# Antibody Fv variants against an Hsp90 ATPase activator homologue

The target is an Activator of Hsp90 ATPase homologue 1/2-like C-terminal domain-containing protein from Bacteroidota.

Target sequence: MDFKKTINVKTSNEKVFKAITTDVNKWWGNVDNKMANKIGSEFSVFFEENTEWRFVISELREFSHVTWKCIYANHSFSGLKGIKEEWLNSEIIFVCKVQKDNMVQLSFTHKGLTPDLNCYEICNAGWTHFIVNSLKQYLETGTGIPNLVNTKN

Starting Fv: VH: QVQLVQSGAEVKKPGSSVKVSCKASGYTFTDYIISWVRQAPGQGLEYLGYIRPEEGVQNYNEKFKGRVTITADKSTSTAYMELSSLRSEDTAVYYCARRPLDIIYEEEPLVWGQGTMVTVSS VL: DVVMTQSPLSLPVTLGQPASISCRSSQSLKAWNGDIFLNWFQQRPGQSPRRLIYKVSNRDSGVPDRFSGSGSGTDFTLKISRVEAEDVGVYYCMQALVAPRTFGQGTKLEIK

Co-folded model of the target and the binder:
């Protein structure tokens, strides 16, 4: 029931790990400058309409496993009702398995993102884009397709 | 050939309920959402809600929450829409429509049922 | 709910002439990937609705190229370059970004 995606990417597990612990703004959204590659590190990601999710890194096994636990949620999207805190206490779990020929199998799970949530349709589409298209492209070409809010000025 | 075939026209009294069926064929039923839309005579289109058949999870237009129930039977590839506490304003043609599970696939063809006339009269 | 507002609501057109229908949304229909989820439907008399255009400007399969869609932000337009007799019916815009999906009021196209 939890949202899951598995992608196969021509890259190294080191690059995947860096993307998930450091380069989140290259493939997903605006990240504050607090993200660090350690357990207990907190960071926030920002989107339009003052959307903010804050995470703590709750699992970190070098090059193989990263878990972000959502510790604050303020989701706003086009007037959709009842979505504000639906990500709170959910977990975003990355598992990286090295394959032959410089390939990595990356398993993505959003534990607690289930079809009964009001945001599910938008979040499903969003994650499909950001994991399957944006992150994969970033890892393979160096250029992702993030959604960066224009907060300058 | 992808098809959605709806149950026949119904005449109902105020305060009663109606249940419209939508039988799907020509595709894997659980790979798509079934949505329900209605159209009162001479009026525009109004969205009622949808179901994700694999999970059995619904999303309803708030206007109809409490009166509308959408269900699906995977074994017969049939979706149902039930509207309770009928009023004369509920007189309409009711349509089912198949759409992708994810809006990223919006380019996929939409398939509509033929419509079911529901008349509510005293 | 996202409000979709069409104009005109009635559109008499001379056969062979162009027609233009406007649609305005109460908020942006742009998703995080840049796509804009504005669709156009045609309903001929006595028939189920038929999608003509998805994501602002993409024609569905089998839709004649005299139909075109355009727009940005919250303002969208459906154009018919040369109206034919078979184009009589009601045209609806619809937003497909957030539940509940919502329709404009409809524009009734008639041959005068």
């Amino acid at each position: 029931m939890d949202f899951k995606k598995t992608i196969n990417v021509k890259t190294s597990n080191e690059k995947v790990f860096k993307a998930i612990t450091t380069d989140v703004n290259k493939w997903w959204g605006n990240v504050d400058n607090k993200m660090a590659n350690k357990i207990g590190s907190e960071f926030s990601v920002f989107f339009e309409e003052n959307t903010e999710w804050r995470f703590v890194i709750s699992e970190l096994r070098e090059f193989s496993h990263v878990t972000w636990k959502c510790i604050y949620a303020n989701h706003s999207f086009s007037g959709l009702k009842g979505i504000k805190e639906e990500w709170l206490n959910s977990e975003i779990i990355f598992v990286c398995k090295v394959q032959k020929d410089n390939m990595v199998q990356l398993s993505f799970t959003h534990k607690g993102l289930t079809p009964d949530l009001n945001c599910y349709e938008i979040c499903n589409a969003g994650w499909t884009h950001f994991i399957v298209n944006s992150l994969k492209q970033y890892l393979e070409t160096g250029t992702g397709i993030p959604n960066l809010v224009n907060t300058k000025n | 050939q992808v098809q959605l075939v709806q149950s026949g026209a119904e005449v109902k009294k105020p305060g009663s309920s109606v249940k419209v069926s939508c039988k799907a064929s020509g595709y894997t039923f659980t790979d798509y959402i079934i949505s329900w839309v209605r159209q009162a005579p001479g009026q525009g289109l109004e969205y009622l809600g949808y179901i994700r058949p694999e999970e059995g999870v619904q999303n309803y237009n708030e206007k109809f929450k409490g009166r509308v129930t959408i269900t699906a039977d995977k074994s017969t590839s049939t979706a149902y829409m039930e509207l309770s506490s009928l009023r004369s304003e509920d007189t309409a043609v009711y349509y089912c429509a198949r759409r992708p599970l994810d809006i990223i696939y919006e380019e996929e063809p939409l398939v509509w049922g033929q419509g079911t006339m529901v008349t509510v009269s005293s | 709910d996202v409000v979709m507002t069409q104009s005109p609501l009635s559109l008499p057109v001379t056969l062979g002439q162009p027609a233009s229908i406007s649609c305005r949304s109460s908020q942006s229909l742009k998703a995080w990937n840049g796509d804009i989820f504005l669709n156009w439907f045609q309903q001929r008399p006595g028939q189920s609705p038929r999608r003509l255009i998805y994501k602002v400007s993409n024609r569905d399969s089998g839709v004649p190229d005299r139909f075109s869609g355009s727009g940005s932000g919250t303002d969208f337009t459906l154009k018919i370059s040369r109206v034919e007799a078979e184009d009589v019916g009601v045209y609806y815009c619809m937003q497909a970004l957030v539940a509940p999906r919502t329709f404009g009021q409809g524009t009734k196209l008639e041959i005068k």

The site centres on a helical stretch of the target, Tyr120 to Phe130. Heavy CDR3 meets target Glu121, Ala125, Thr128 and His129, while heavy CDR2 covers a target loop at Pro115 and Asp116. The light chain contacts target Ser78 and a largely nonpolar patch including Phe77, Ile122 and Phe130.

All structures and binding effects are computed rather than measured, with variants compared by a model's score for the interface. Numbering is sequential along each chain, and the parent is the best design so far.

## Round 1: heavy Y50G, heavy E55Y, light S28D

Combining heavy Y50G and E55Y with light S28D gives a variant far inferior to the start by the score. In the parent, heavy Glu55 rests against target Pro115, while heavy Tyr50 and light Ser28 graze target Glu121 and Ser78, respectively. The variant cannot be placed reliably, and no single mutation can be blamed.

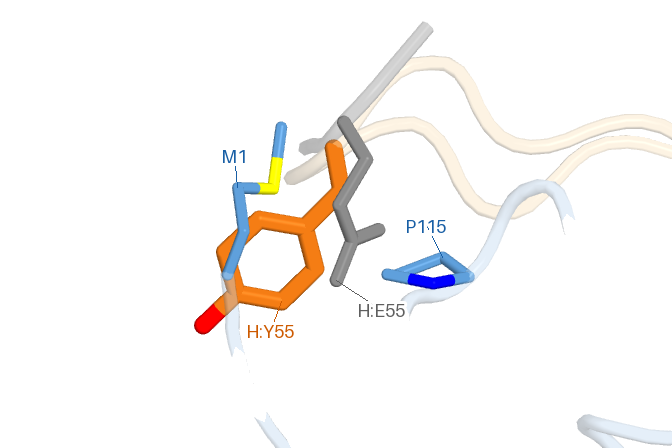
Heavy E55Y is overlaid on the parent's pose near target Met1 and Pro115, with the old side chain gray, the new one orange and target residues blue. These views use one predicted model apiece and draw its polar contacts as dashes; a bond that most other predictions lack is treated as absent in the text.

## Round 2: light V98S

Light V98S alone is far inferior by the score. This CDR3 valine lies against target Phe77, Ser78 and Ile122, and serine yields no dependable pose. A small hydroxyl side chain is probably a poor partner for the two hydrophobic residues.

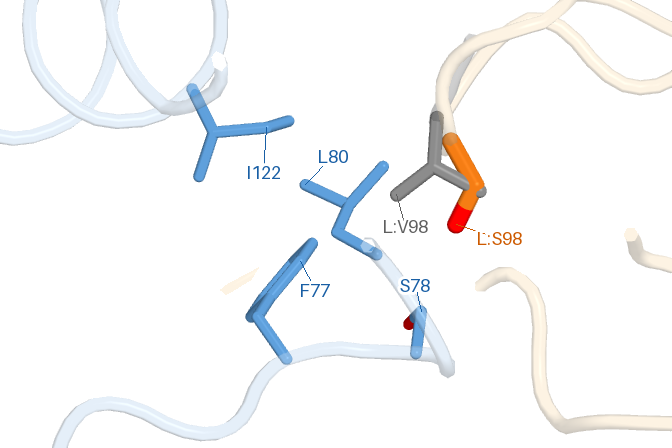
Light V98S is shown with target Phe77, Ser78, Leu80 and Ile122.

## Round 3: heavy Y50K, heavy D102F, light W32L

By the score, heavy Y50K and D102F with light W32L are far inferior to the parent. Besides replacing heavy Tyr50, they remove the heavy Asp102 carboxylate, a likely source of its hydrogen bond to target Thr128, and the light Trp32 ring spanning target Phe77, Ala125, Gly126, His129 and Phe130. No trustworthy pose emerges, and the effects cannot be separated.

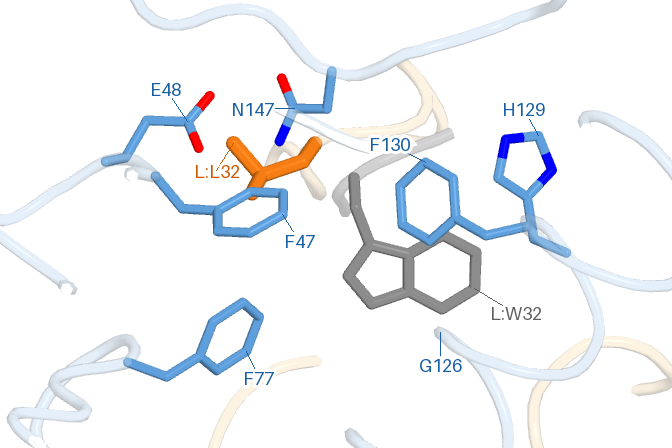
Light W32L is overlaid on the parent's pose among target Phe47, Phe77, His129 and Phe130.

## Round 4: light R101N

With light R101N, the design is inferior by the score. The CDR3 arginine only brushes target Glu121, yet the variant's placement is uncertain. Its positive charge may help offset the glutamate even without close contact.

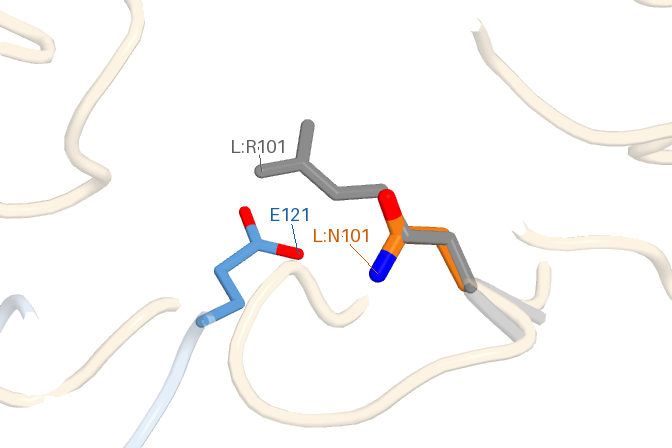
Light R101N appears beside target Glu121.

## Round 5: heavy I103L

Heavy I103L is far superior by the score and becomes the parent. Isoleucine at this CDR3 position presses on target Glu121 and Ala125, whereas leucine only skims them. Light Gln27 and Val98 also lose packing against target Ser78 and Phe77, respectively. These contacts do not explain the gain; moving the side chain's branch away from the backbone may suit the loop.

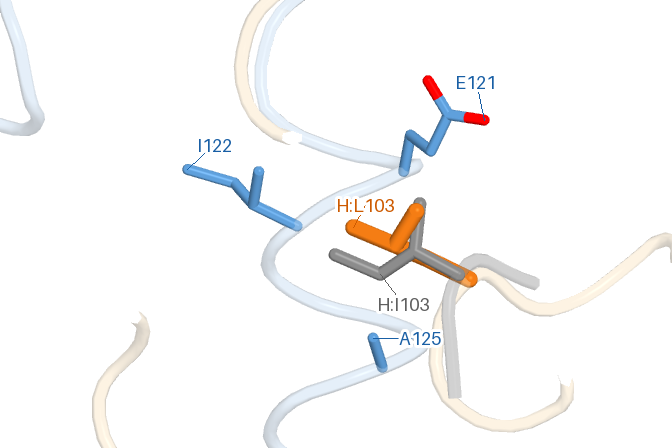
Heavy I103L is drawn with target Glu121, Ile122 and Ala125.

## Round 6: heavy V57L, heavy Y105P, light L97K

The variant carrying heavy V57L and Y105P with light L97K is far inferior by the score. In the parent, heavy Val57 covers target Pro115 and Asp116, heavy Tyr105 meets target Thr128, and light Leu97 meets target Phe77. Proline could distort the loop, and lysine would put charge on a nonpolar surface, but no reliable pose supports either explanation.

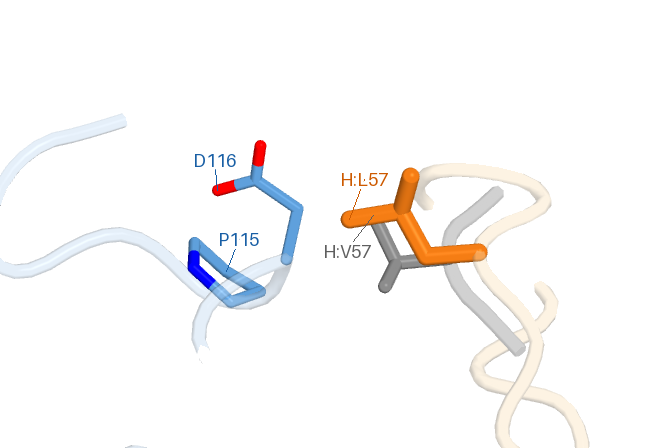
Heavy V57L is shown beside target Pro115 and Asp116.

## Round 7: heavy E55A, heavy V57M, light W32Q

Together, heavy E55A, heavy V57M and light W32Q prove far inferior by the score. Both heavy positions contact target Pro115 in the parent, and light Trp32 lies across target Ala125, Gly126, His129 and Phe130. Losing that aromatic surface is a plausible cause, although it is not isolated and the variant's pose is unresolved.

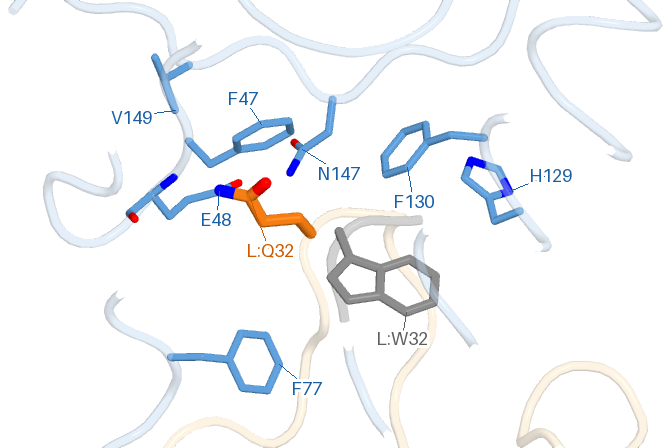
Light W32Q is overlaid on the parent's pose near target Phe47, Phe77, His129 and Phe130.

## Round 8: heavy Y105R

Heavy Y105R leaves the design inferior by the score. Tyrosine leans on target Thr128, but arginine finds no lasting partner, and the hydrogen bond from heavy Asp102 to that threonine disappears. The ring may help hold this part of CDR3 against the helix.

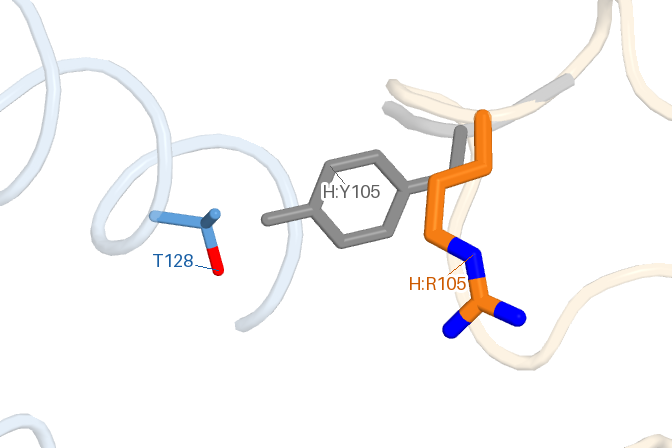
Heavy Y105R appears with target Thr128.

## Round 9: light N33H

By the score, light N33H is far superior, and it is carried forward. Both side chains contact target His129, although a ring may offer it a broader surface. Heavy Tyr50, heavy Ile104 and light Gln27 gain packing on target Glu121, Ala125 and Ser78, respectively, while heavy Arg52 leaves target Tyr120. Neighbouring light Trp32 moves off target Ala125 and Gly126, so the benefit may reflect a wider rearrangement.

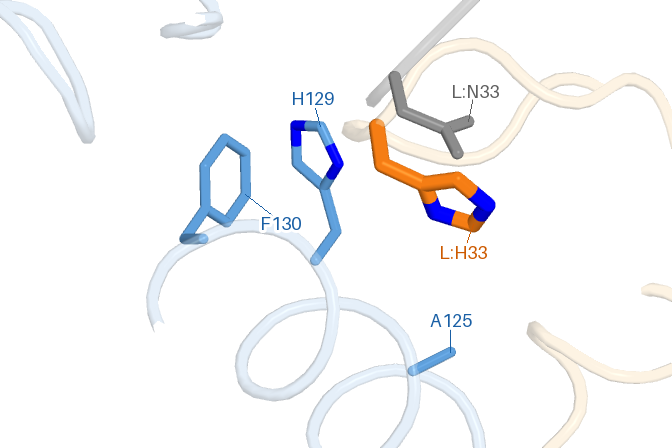
Light N33H is drawn with target Ala125, His129 and Phe130.

## Round 10: heavy I104L, light W32Y, light F37Y

Heavy I104L with light W32Y and F37Y is superior by the score, and all three enter the parent. Before the change, light Trp32 contacts target Phe47, Thr51, Trp53, His75 and Phe77 and hydrogen-bonds to target Glu48. Tyrosine instead nestles among target Phe47, Phe77, Ile122 and Phe130 and bonds to target His75, keeping a backbone hydrogen bond to target Asn147.

Heavy Leu104 retains isoleucine's contacts with target Ala125, Thr128 and His129, and light position 37 has no persistent contact either way. Light position 32 changes most, but the gain belongs to the set.

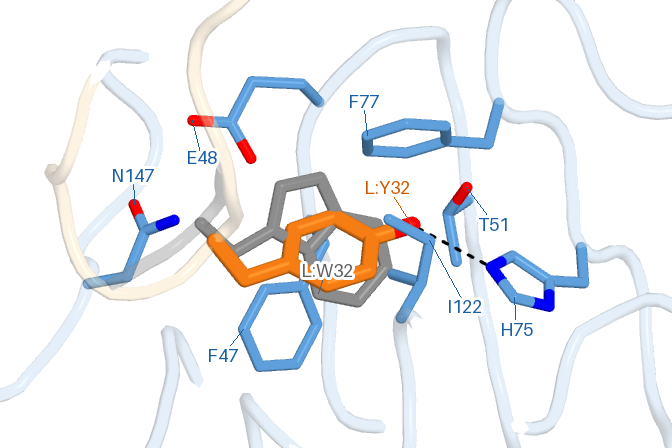
Light W32Y is shown among target Phe47, Glu48, His75, Phe77, Ile122 and Asn147.

## Round 11: heavy Y50H

Heavy Y50H is about level with the parent by the score and is not retained. Tyrosine packs against and hydrogen-bonds to target Glu121, which histidine hardly reaches. Either that bond matters little, or renewed contact between heavy Arg52 and target Tyr120 may compensate.

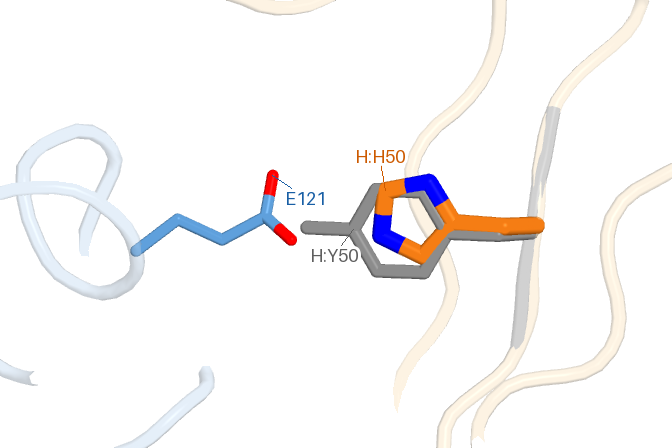
Heavy Y50H appears next to target Glu121.

## Round 12: light Y32L

The light Y32L variant is inferior by the score. Leucine keeps target Phe47, Phe77 and the backbone bond to Asn147, but loses target Ile122, Phe130 and the hydrogen bond to His75. Hydrophobicity alone seems insufficient for a pocket that accommodates a longer ring with a polar tip.

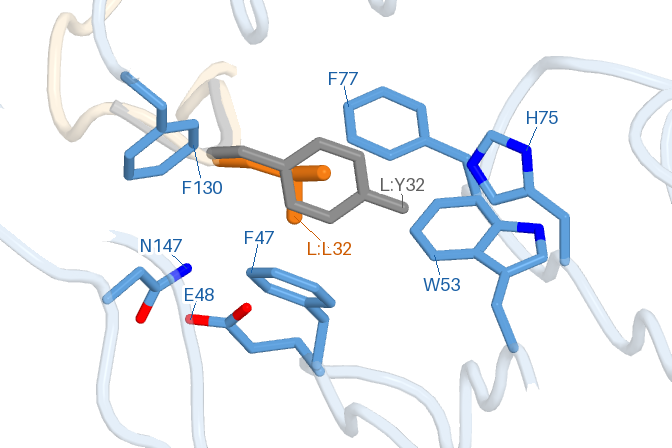
Light Y32L is drawn with target Phe47, His75, Phe77, Phe130 and Asn147.

## Round 13: heavy R99E

Reversing a charge through heavy R99E makes the design inferior by the score. Arginine forms a salt bridge with target Glu121, whereas glutamate holds no stable contact and is probably repelled. Some packing appears elsewhere, but heavy Glu55 and Val57 release target Pro115, and heavy Asp102 loses its bond to target Thr128.

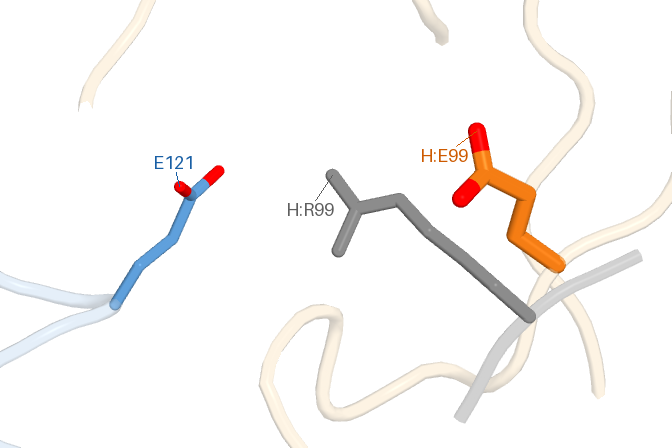
Heavy R99E is shown with target Glu121.

## Round 14: heavy L103N

Heavy L103N is inferior to the parent by the score. Leucine in this parent rests on target Glu121, while asparagine contacts target Ala125 instead. Heavy Asp102 gains a salt bridge to target Lys5, but heavy Leu104 loses target Ala125 and His129, and heavy Tyr105 loses target Thr128. A polar residue here appears to loosen the neighbouring packing.

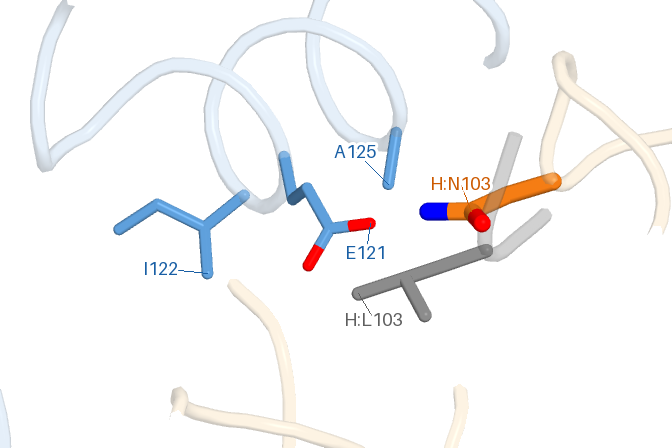
Heavy L103N appears with target Glu121, Ile122 and Ala125.

## The resulting design

The best design comes from round 10 and is far superior to the start by the score, with a confidently predicted interface. It carries heavy I103L and I104L and light W32Y, N33H and F37Y.

Final Fv: VH: QVQLVQSGAEVKKPGSSVKVSCKASGYTFTDYIISWVRQAPGQGLEYLGYIRPEEGVQNYNEKFKGRVTITADKSTSTAYMELSSLRSEDTAVYYCARRPLDLLYEEEPLVWGQGTMVTVSS VL: DVVMTQSPLSLPVTLGQPASISCRSSQSLKAYHGDIYLNWFQQRPGQSPRRLIYKVSNRDSGVPDRFSGSGSGTDFTLKISRVEAEDVGVYYCMQALVAPRTFGQGTKLEIK

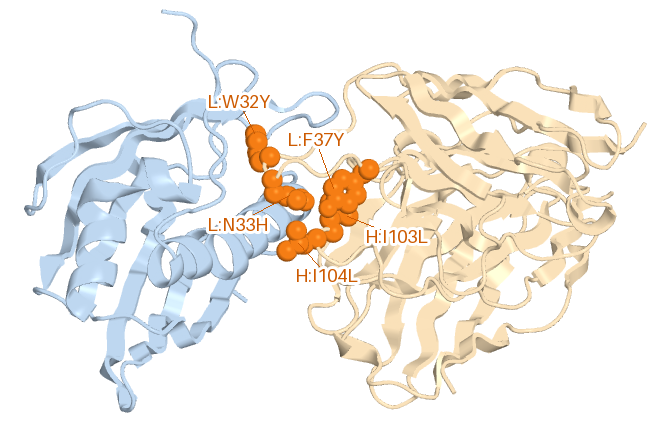
The whole complex shows the target in pale blue and the binder in pale orange, with side chains that differ from the start as orange spheres.

## What the target wants

Along the target's helix, the predictions favor heavy Arg99 and light Arg101 near target Glu121, and heavy Asp102 and Tyr105 at target Thr128. The largest predicted gains come from leucine at heavy 103 and histidine at light 33, the latter facing target His129. Around target Phe77, they favor nonpolar light Leu97 and Val98, with an aromatic residue capable of hydrogen bonding at light 32. Heavy 50 accepts tyrosine or histidine.

The predictions disfavor an acid at heavy 99, asparagine at heavy 103 or light 101, arginine at heavy 105, serine at light 98, and leucine in place of the ring at light 32.